The binder covers a mostly helical surface of a DUF3077 domain-containing protein from Achromobacter, where a long nonpolar strip runs beside several charged side chains. It is a 75-residue minibinder that lays two helices against this surface.

Target sequence: MPHHPLTQNPWSIDTDPEFGLVPLAHLHHIDRTRHAIDAIARLVGNSAFEPDATGSKPLDPWTIAALMGGVQSMCDYVGTLTEAMLEQARSTSTGTEMDRSLHHAASPIPS

Starting binder sequence: SSYKKLLEKLEEFSESIDKLIKALELQMEEMKKNGQSEEAIRELERIIDKFTDKYQDKLDKLLKRLRREEKEEDD

This is the structural model for those sequences.
Amino acid sequence: MPHHPLTQNPWSIDTDPEFGLVPLAHLHHIDRTRHAIDAIARLVGNSAFEPDATGSKPLDPWTIAALMGGVQSMCDYVGTLTEAMLEQARSTSTGTEMDRSLHHAASPIPS
Amino acid sequence: SSYKKLLEKLEEFSESIDKLIKALELQMEEMKKNGQSEEAIRELERIIDKFTDKYQDKLDKLLKRLRREEKEEDD
Repeated sequence: MPHHPLTQNPWSIDTDPEFGLVPLAHLHHIDRTRHAIDAIARLVGNSAFEPDATGSKPLDPWTIAALMGGVQSMCDYVGTLTEAMLEQARSTSTGTEMDRSLHHAASPIPS
Repeated sequence: SSYKKLLEKLEEFSESIDKLIKALELQMEEMKKNGQSEEAIRELERIIDKFTDKYQDKLDKLLKRLRREEKEEDD
């Protein structure tokens, strides 16, 4: 198959670290996280209304707690990505305030 | 501008969080109907309250910062 610019995923050409590669990648990750939360919301909601498996069985509390732990990590991740985008923009517009939030954005563990 | 796109994505994200909270509340109501233990219901209520308080505050702060940054860029 021939390679056409219009048929390629626009995300694959986001390699300009000088001008803002980070915002496009971060927007993609936020959107992917939203889709995961939508799926979890559907799973939780459907288990409340679909007694398909022999009479109205809700999800057990262990499953709900595990899902919500994951959702909290996803929300923290989105917050971290958003703060990194805002901090980067602030650094380029106000000069060198000695970035104190870079440590936070560089953390490999979200919390 | 890129802040506008970020605002759009965060608004969509917020809608998904609202759906999840609503789904959790429906689960709690179903647990009550099924006679689940008061302990299990209280635990779910705690999860909902903790998540709602923590997440809503973070999202409100982030949206506030995005609006502020967009305004400064217009100037």

All structures and binding effects described here are predictions, with no measurements behind them. Each step makes replacements in the parent, the best binder so far, and they are carried forward only if the variant outranks it.

What happens with leucine in place of Phe13 and glutamine in place of Glu30, both in the first helix? Phe13 lies against target Thr33, Arg34, Ile37, Cys75 and Val78, while Glu30 grazes target Ala48.

Result: The pair is predicted to be tolerated. Leucine gives up target Ile37 and Cys75, but its remaining nonpolar contacts may be enough. Glutamine only skims the surface.

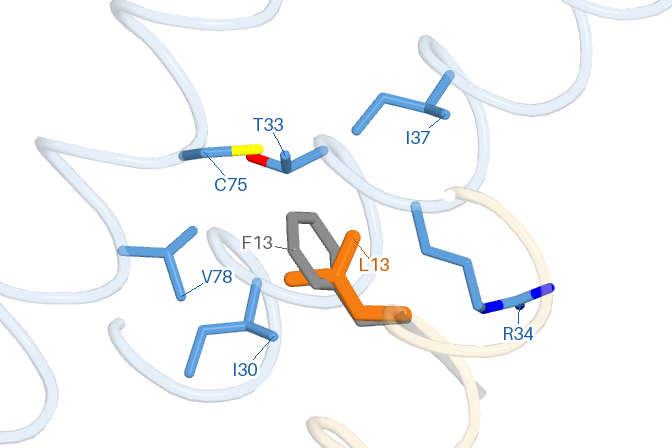
Leucine in place of Phe13, with the old side chain gray, the new one orange and target residues, including Thr33, Arg34 and Val78, blue. Only one of the repeated predictions is pictured each time, with dashes for its possible hydrogen bonds; the text follows the consensus of the predictions, so the two can differ.

How does the binder fare with phenylalanine in place of Leu6 and arginine in place of Gln27? Leu6 touches target Leu27 and Met85. Farther along the first helix, Gln27 hydrogen-bonds to target Ser47 and the Val44 backbone.

Result: It ranks about level with the parent. The ring adds target Ile30 and Thr82, and arginine bonds to the backbone of target Leu59. These gains may simply offset the lost glutamine bonds.

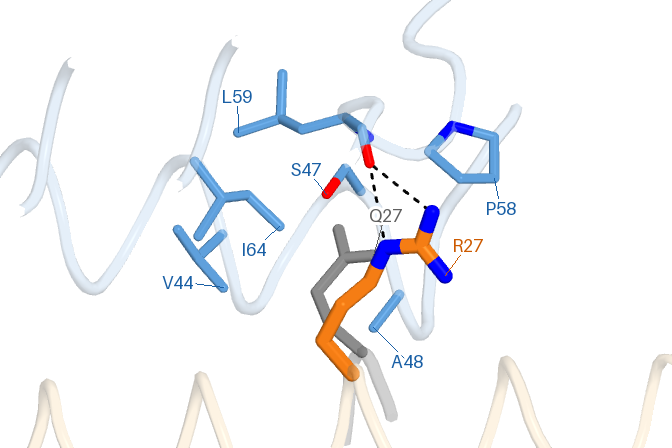
Arginine in place of Gln27, near target Ala48, Pro58 and Leu59.

What about lysine in place of Leu6 and tryptophan in place of Gln27? The same packing against target Leu27 and Met85 is involved, as are the bonds to target Val44 and Ser47.

Result: Predicted affinity falls sharply. No reliable pose emerges, so contacts cannot explain the drop. A charge in a nonpolar patch or an oversized ring could each be responsible.

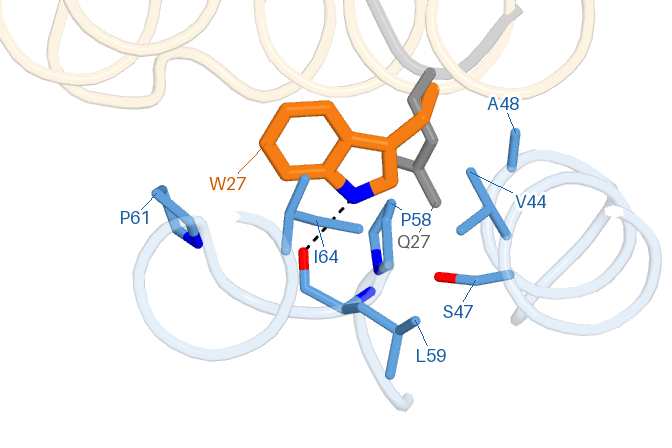
Tryptophan in place of Gln27, near target Val44, Ser47 and Ala48.

What follows from lysine in place of Ser16 and serine in place of Leu62? Ser16 touches target Ile37 and hydrogen-bonds to Asp38, while Leu62, in the binder's second helix, rests on target Thr82.

Result: The ranking hardly moves. Lysine forms a salt bridge with target Asp38, and the short serine nearly loses Thr82, so a gain and a loss may cancel.

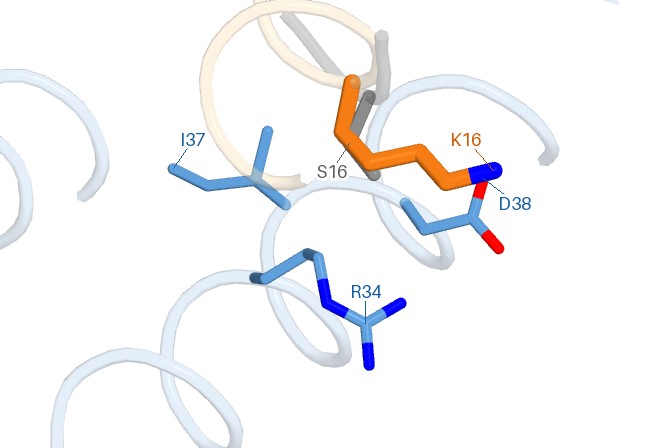
Lysine in place of Ser16, beside target Arg34, Ile37 and Asp38.

What is the effect of phenylalanine in place of both Leu6 and Leu66? They sit on different helices at the same end of the binder, the first against target Leu27 and Met85, the second against target Leu86.

Result: This variant is expected to be a weaker binder. Both rings reach target Thr82, where they may crowd each other. Phe6 is tolerated in an earlier pairing, which casts suspicion on Phe66 or the combination.

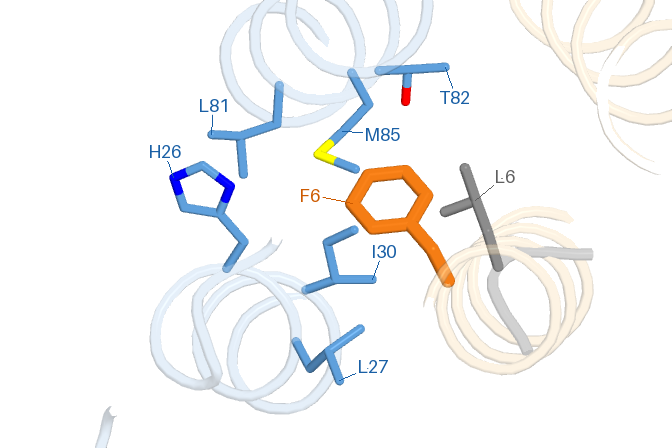
Phenylalanine in place of Leu6, among target Leu27, Ile30, Thr82 and Met85.

What comes of glutamine in place of Ile17 and glutamate in place of Ala40? Ile17 leans on target Ile37, and Ala40, in the second helix, just brushes target Pro61.

Result: The step is predicted to be advantageous, and both replacements enter the parent. Glutamate settles against target Pro61, glutamine only grazes Ile37 and Cys75, and binder Leu6 and Ala23 gain contacts. The helices may seat better overall, though neither replacement can be credited alone.

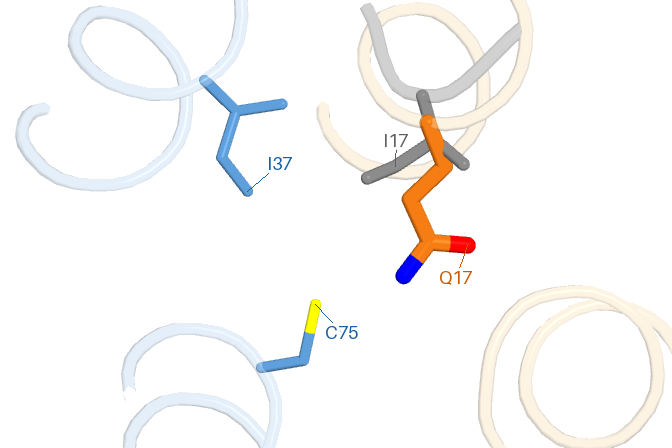
Glutamine in place of Ile17, beside target Ile37 and Cys75.

How does this parent respond to isoleucine in place of Leu66 and methionine in place of Glu73? Late in the second helix, Leu66 touches target Leu86, whereas Glu73 has no lasting partner.

Result: The variant ranks far lower and has no dependable pose. Isoleucine branches near the backbone and suits helices less well than leucine, which may matter, but there are no contacts to confirm it.

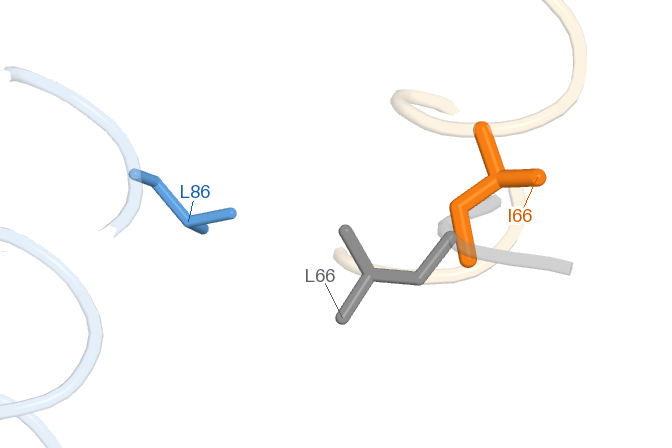
Isoleucine in place of Leu66, overlaid on the parent's pose beside target Leu86.

What happens with aspartate in place of Lys5 and alanine in place of Ser16? Lys5 lies along target Phe19 and Leu27, and Ser16 hydrogen-bonds to target Asp38.

Result: Predicted affinity is essentially unchanged. Aspartate scarcely reaches target Leu27, and alanine touches Ile37 and Asp38 without the hydrogen bond, suggesting that this bond is dispensable.

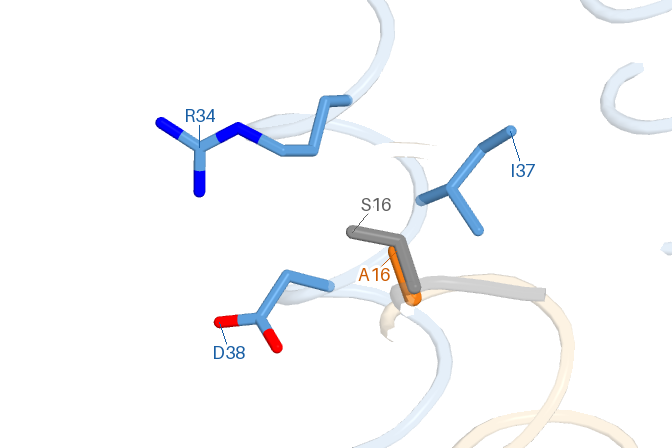
Alanine in place of Ser16, beside target Arg34, Ile37 and Asp38.

What about tyrosine in place of Gln27 and arginine in place of Glu30? In this parent both old residues touch target Ala48. Gln27 also meets target Ile64 and hydrogen-bonds to Ser47 and the Ala48 backbone.

Result: Predicted affinity rises, and this variant becomes the parent. Tyrosine lies against target Ser47, Ala48 and Ile64 and bonds to the Leu59 backbone, while arginine reaches target Pro58. Together they probably hold this target loop better.

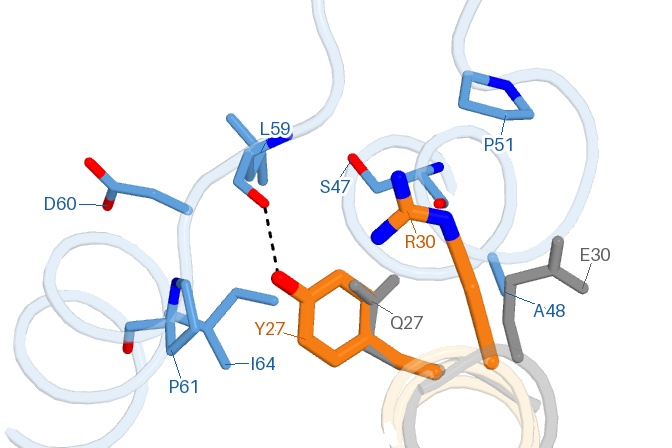
Tyrosine in place of Gln27 and arginine in place of Glu30, near target Ser47, Ala48, Leu59 and Ile64.

What follows from phenylalanine in place of Tyr3 and tyrosine in place of Leu10? Early in the first helix, Tyr3 rests on target Leu86, and Leu10 lightly touches target Val78 and Thr82.

Result: The pair is predicted to be damaging. Phenylalanine keeps target Leu86 and tyrosine presses on Val78, but binder Leu6 loses Leu86. Extra bulk at position 10 may disturb nearby packing.

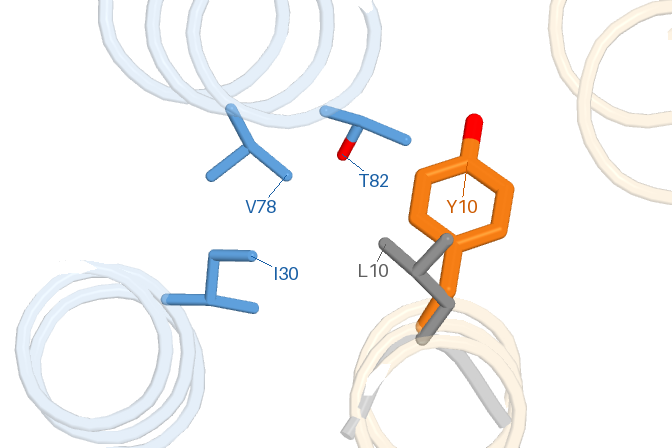
Tyrosine in place of Leu10, near target Ile30, Val78 and Thr82.

How does leucine in place of Phe13 fare alongside arginine in place of Lys58? Phe13 spans two target helices, from Thr33 across to Val78, while Lys58 has no stable target contact in this parent.

Result: The design ranks much as the parent does. Leucine retains only target Arg34 and arginine finds no partner, so the ring's wider reach seems to count for little.

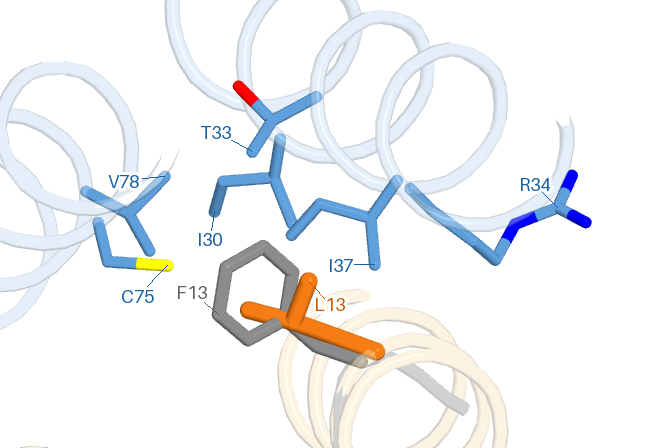
Leucine in place of Phe13, near target Arg34, Ile37 and Cys75.

What if arginine in place of Lys58 comes with methionine in place of Leu44? Of these second-helix residues, only Leu44 touches the target, faintly, at Ile64.

Result: Both are predicted to be tolerated. The longer methionine fits against target Pro61 and Ile64 without evident benefit, and arginine again stays free.

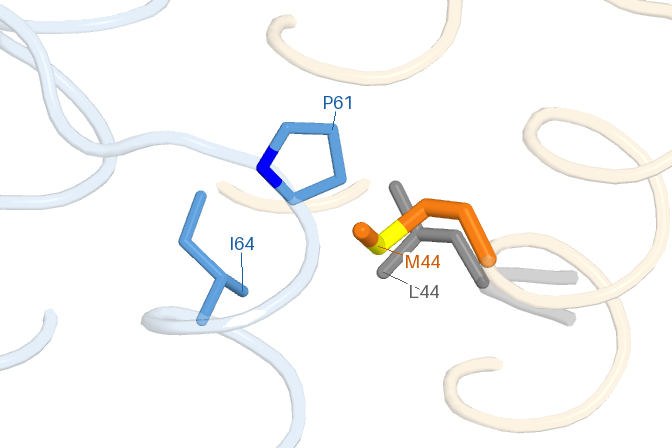
Methionine in place of Leu44, beside target Pro61 and Ile64.

What comes of leucine in place of Phe13 with arginine in place of Lys19? Phe13 covers the patch around target Arg34 and Val78, and Lys19 forms a salt bridge with target Asp38.

Result: Predicted affinity holds steady. Leucine keeps target Thr33, Arg34 and Val78, and arginine preserves the bridge, so each seems to supply similar chemistry to the residue it replaces.

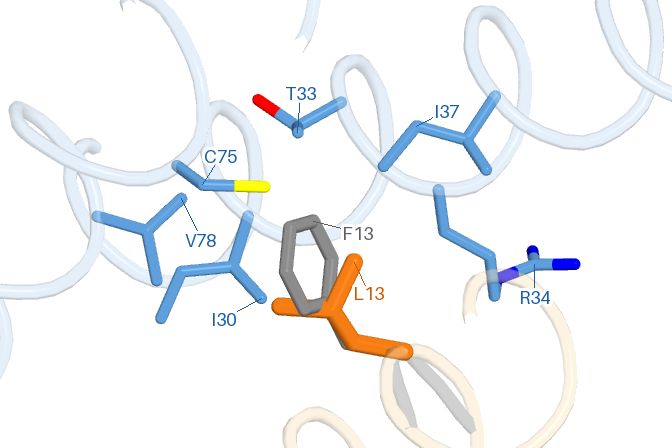
Leucine in place of Phe13, among target Thr33, Arg34 and Val78.

And arginine in place of Lys19 with methionine in place of Glu73? Lys19 pairs with target Asp38, while Glu73 makes no persistent contact.

Result: There is no real change in rank. Arginine keeps the bridge, though near the like charge of target Arg34, and methionine stays unengaged. Tolerance of Met73 here points to Ile66 as the likelier cause of the earlier large drop.

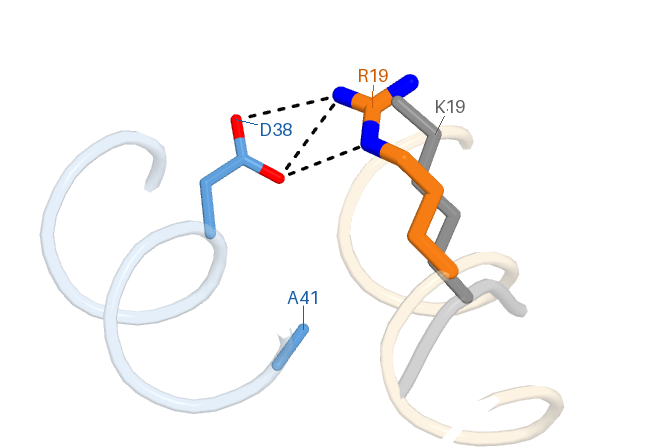
Arginine in place of Lys19, beside target Asp38 and Ala41.

What happens with phenylalanine in place of Leu20 and leucine in place of Tyr27? Leu20 nestles among target Ile37, Ile40, Ala41, Met68 and Val71, and Tyr27 bonds to the target's Leu59 backbone.

Result: The variant is expected to be a much weaker binder. Leucine cannot make the loop hydrogen bond, phenylalanine loses target Ile37, and binder Leu24 and Ile47 shed contacts. The ring may wedge the surfaces apart, but the two effects cannot be separated.

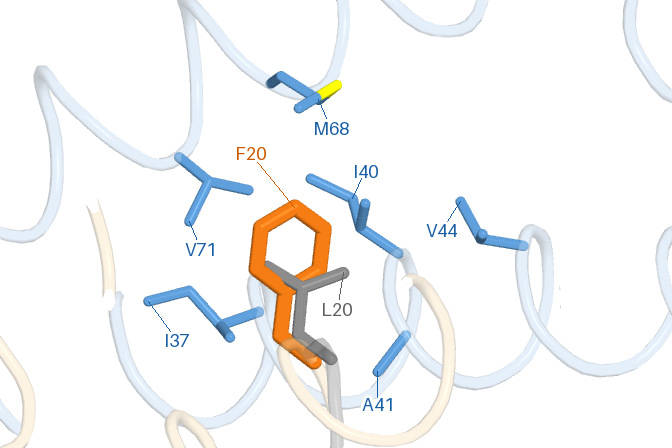
Phenylalanine in place of Leu20, among target Ile37, Ile40, Met68 and Val71.

What is the effect of tyrosine in place of Lys9 and aspartate in place of Ile47? Lys9 touches target Leu27 and forms a salt bridge with Asp31, while Ile47 lies on target Ala65 and Met68.

Result: The step is predicted to be tolerated. Tyrosine keeps both neighbors without the bridge, and aspartate makes no steady contact. The contacts do not explain why these losses cost so little.

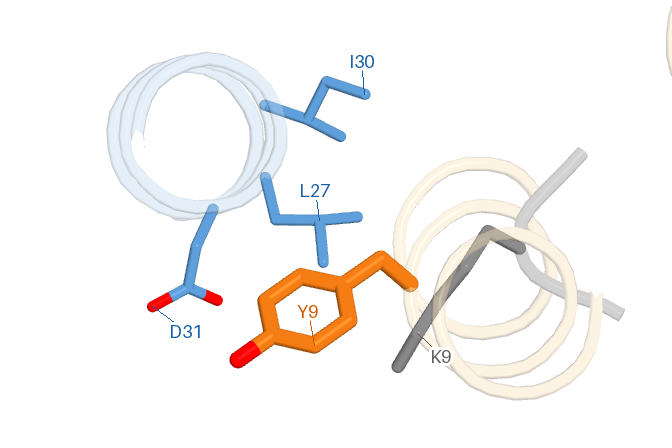
Tyrosine in place of Lys9, near target Leu27, Ile30 and Asp31.

What about valine in place of Ala23 and tyrosine in place of Arg30? Ala23 faces target Ala41 and Val44, and Arg30 lies against target Ala48 and Pro58.

Result: This design ranks lower. Valine adds target Gly45, but binder Leu20 and Leu24 lose target Ile40 and Val44, respectively, and tyrosine only skims the loop. Valine may hold the helices apart, or the looser loop contact may be to blame.

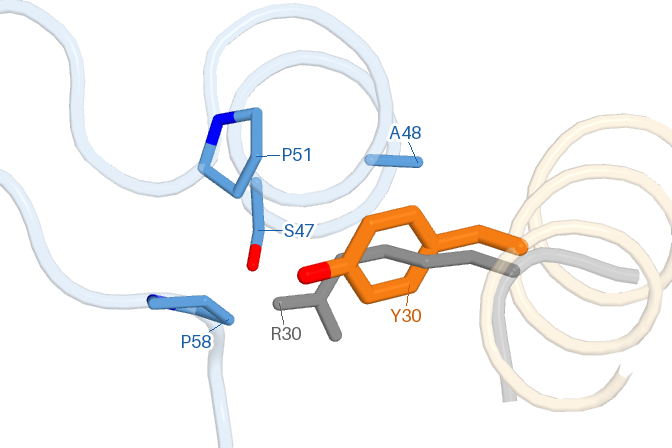
Tyrosine in place of Arg30, near target Ala48, Pro51 and Pro58.

The best design overall carries glutamine in place of Ile17, tyrosine in place of Gln27, arginine in place of Glu30 and glutamate in place of Ala40. It ranks far higher than the start, and its interface is predicted with confidence.

Final binder sequence: SSYKKLLEKLEEFSESQDKLIKALELYMERMKKNGQSEEEIRELERIIDKFTDKYQDKLDKLLKRLRREEKEEDD

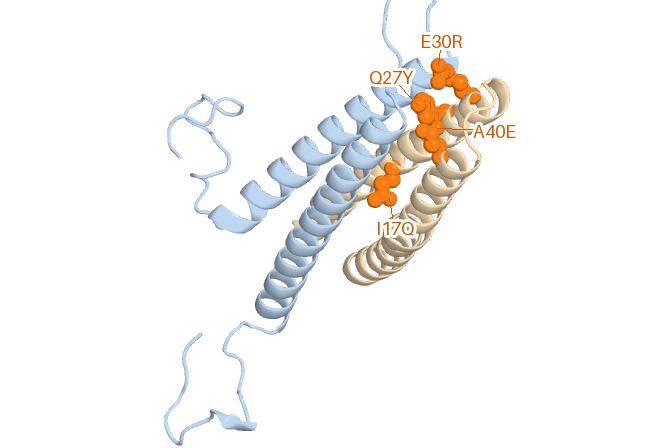
The whole final complex, with the target pale blue, the binder pale orange and side chains that differ from the start as orange spheres.

The predictions favor a binder that covers the target's nonpolar strip with Leu6, Phe13, Leu20, a small Ala23 and Leu24, supported from the second helix by Phe51 and Tyr55. They also favor two pairs: Gln17 with Glu40, and Tyr27 with Arg30, which bring a hydrogen-bonding ring and a long side chain to the target loop at Pro58 and Leu59. Along the charged edge, binder Glu12 pairs with target Arg34, and either lysine or arginine at position 19 pairs with target Asp38. Binder position 13 accepts leucine, and positions 9, 16 and 47 appear forgiving.

The warnings are tentative, since each comes from paired replacements. The predictions disfavor lysine at binder position 6 together with tryptophan at 27, added bulk at 10, 20 or 23, giving up the loop contacts at 27 and 30, and isoleucine or phenylalanine in place of Leu66.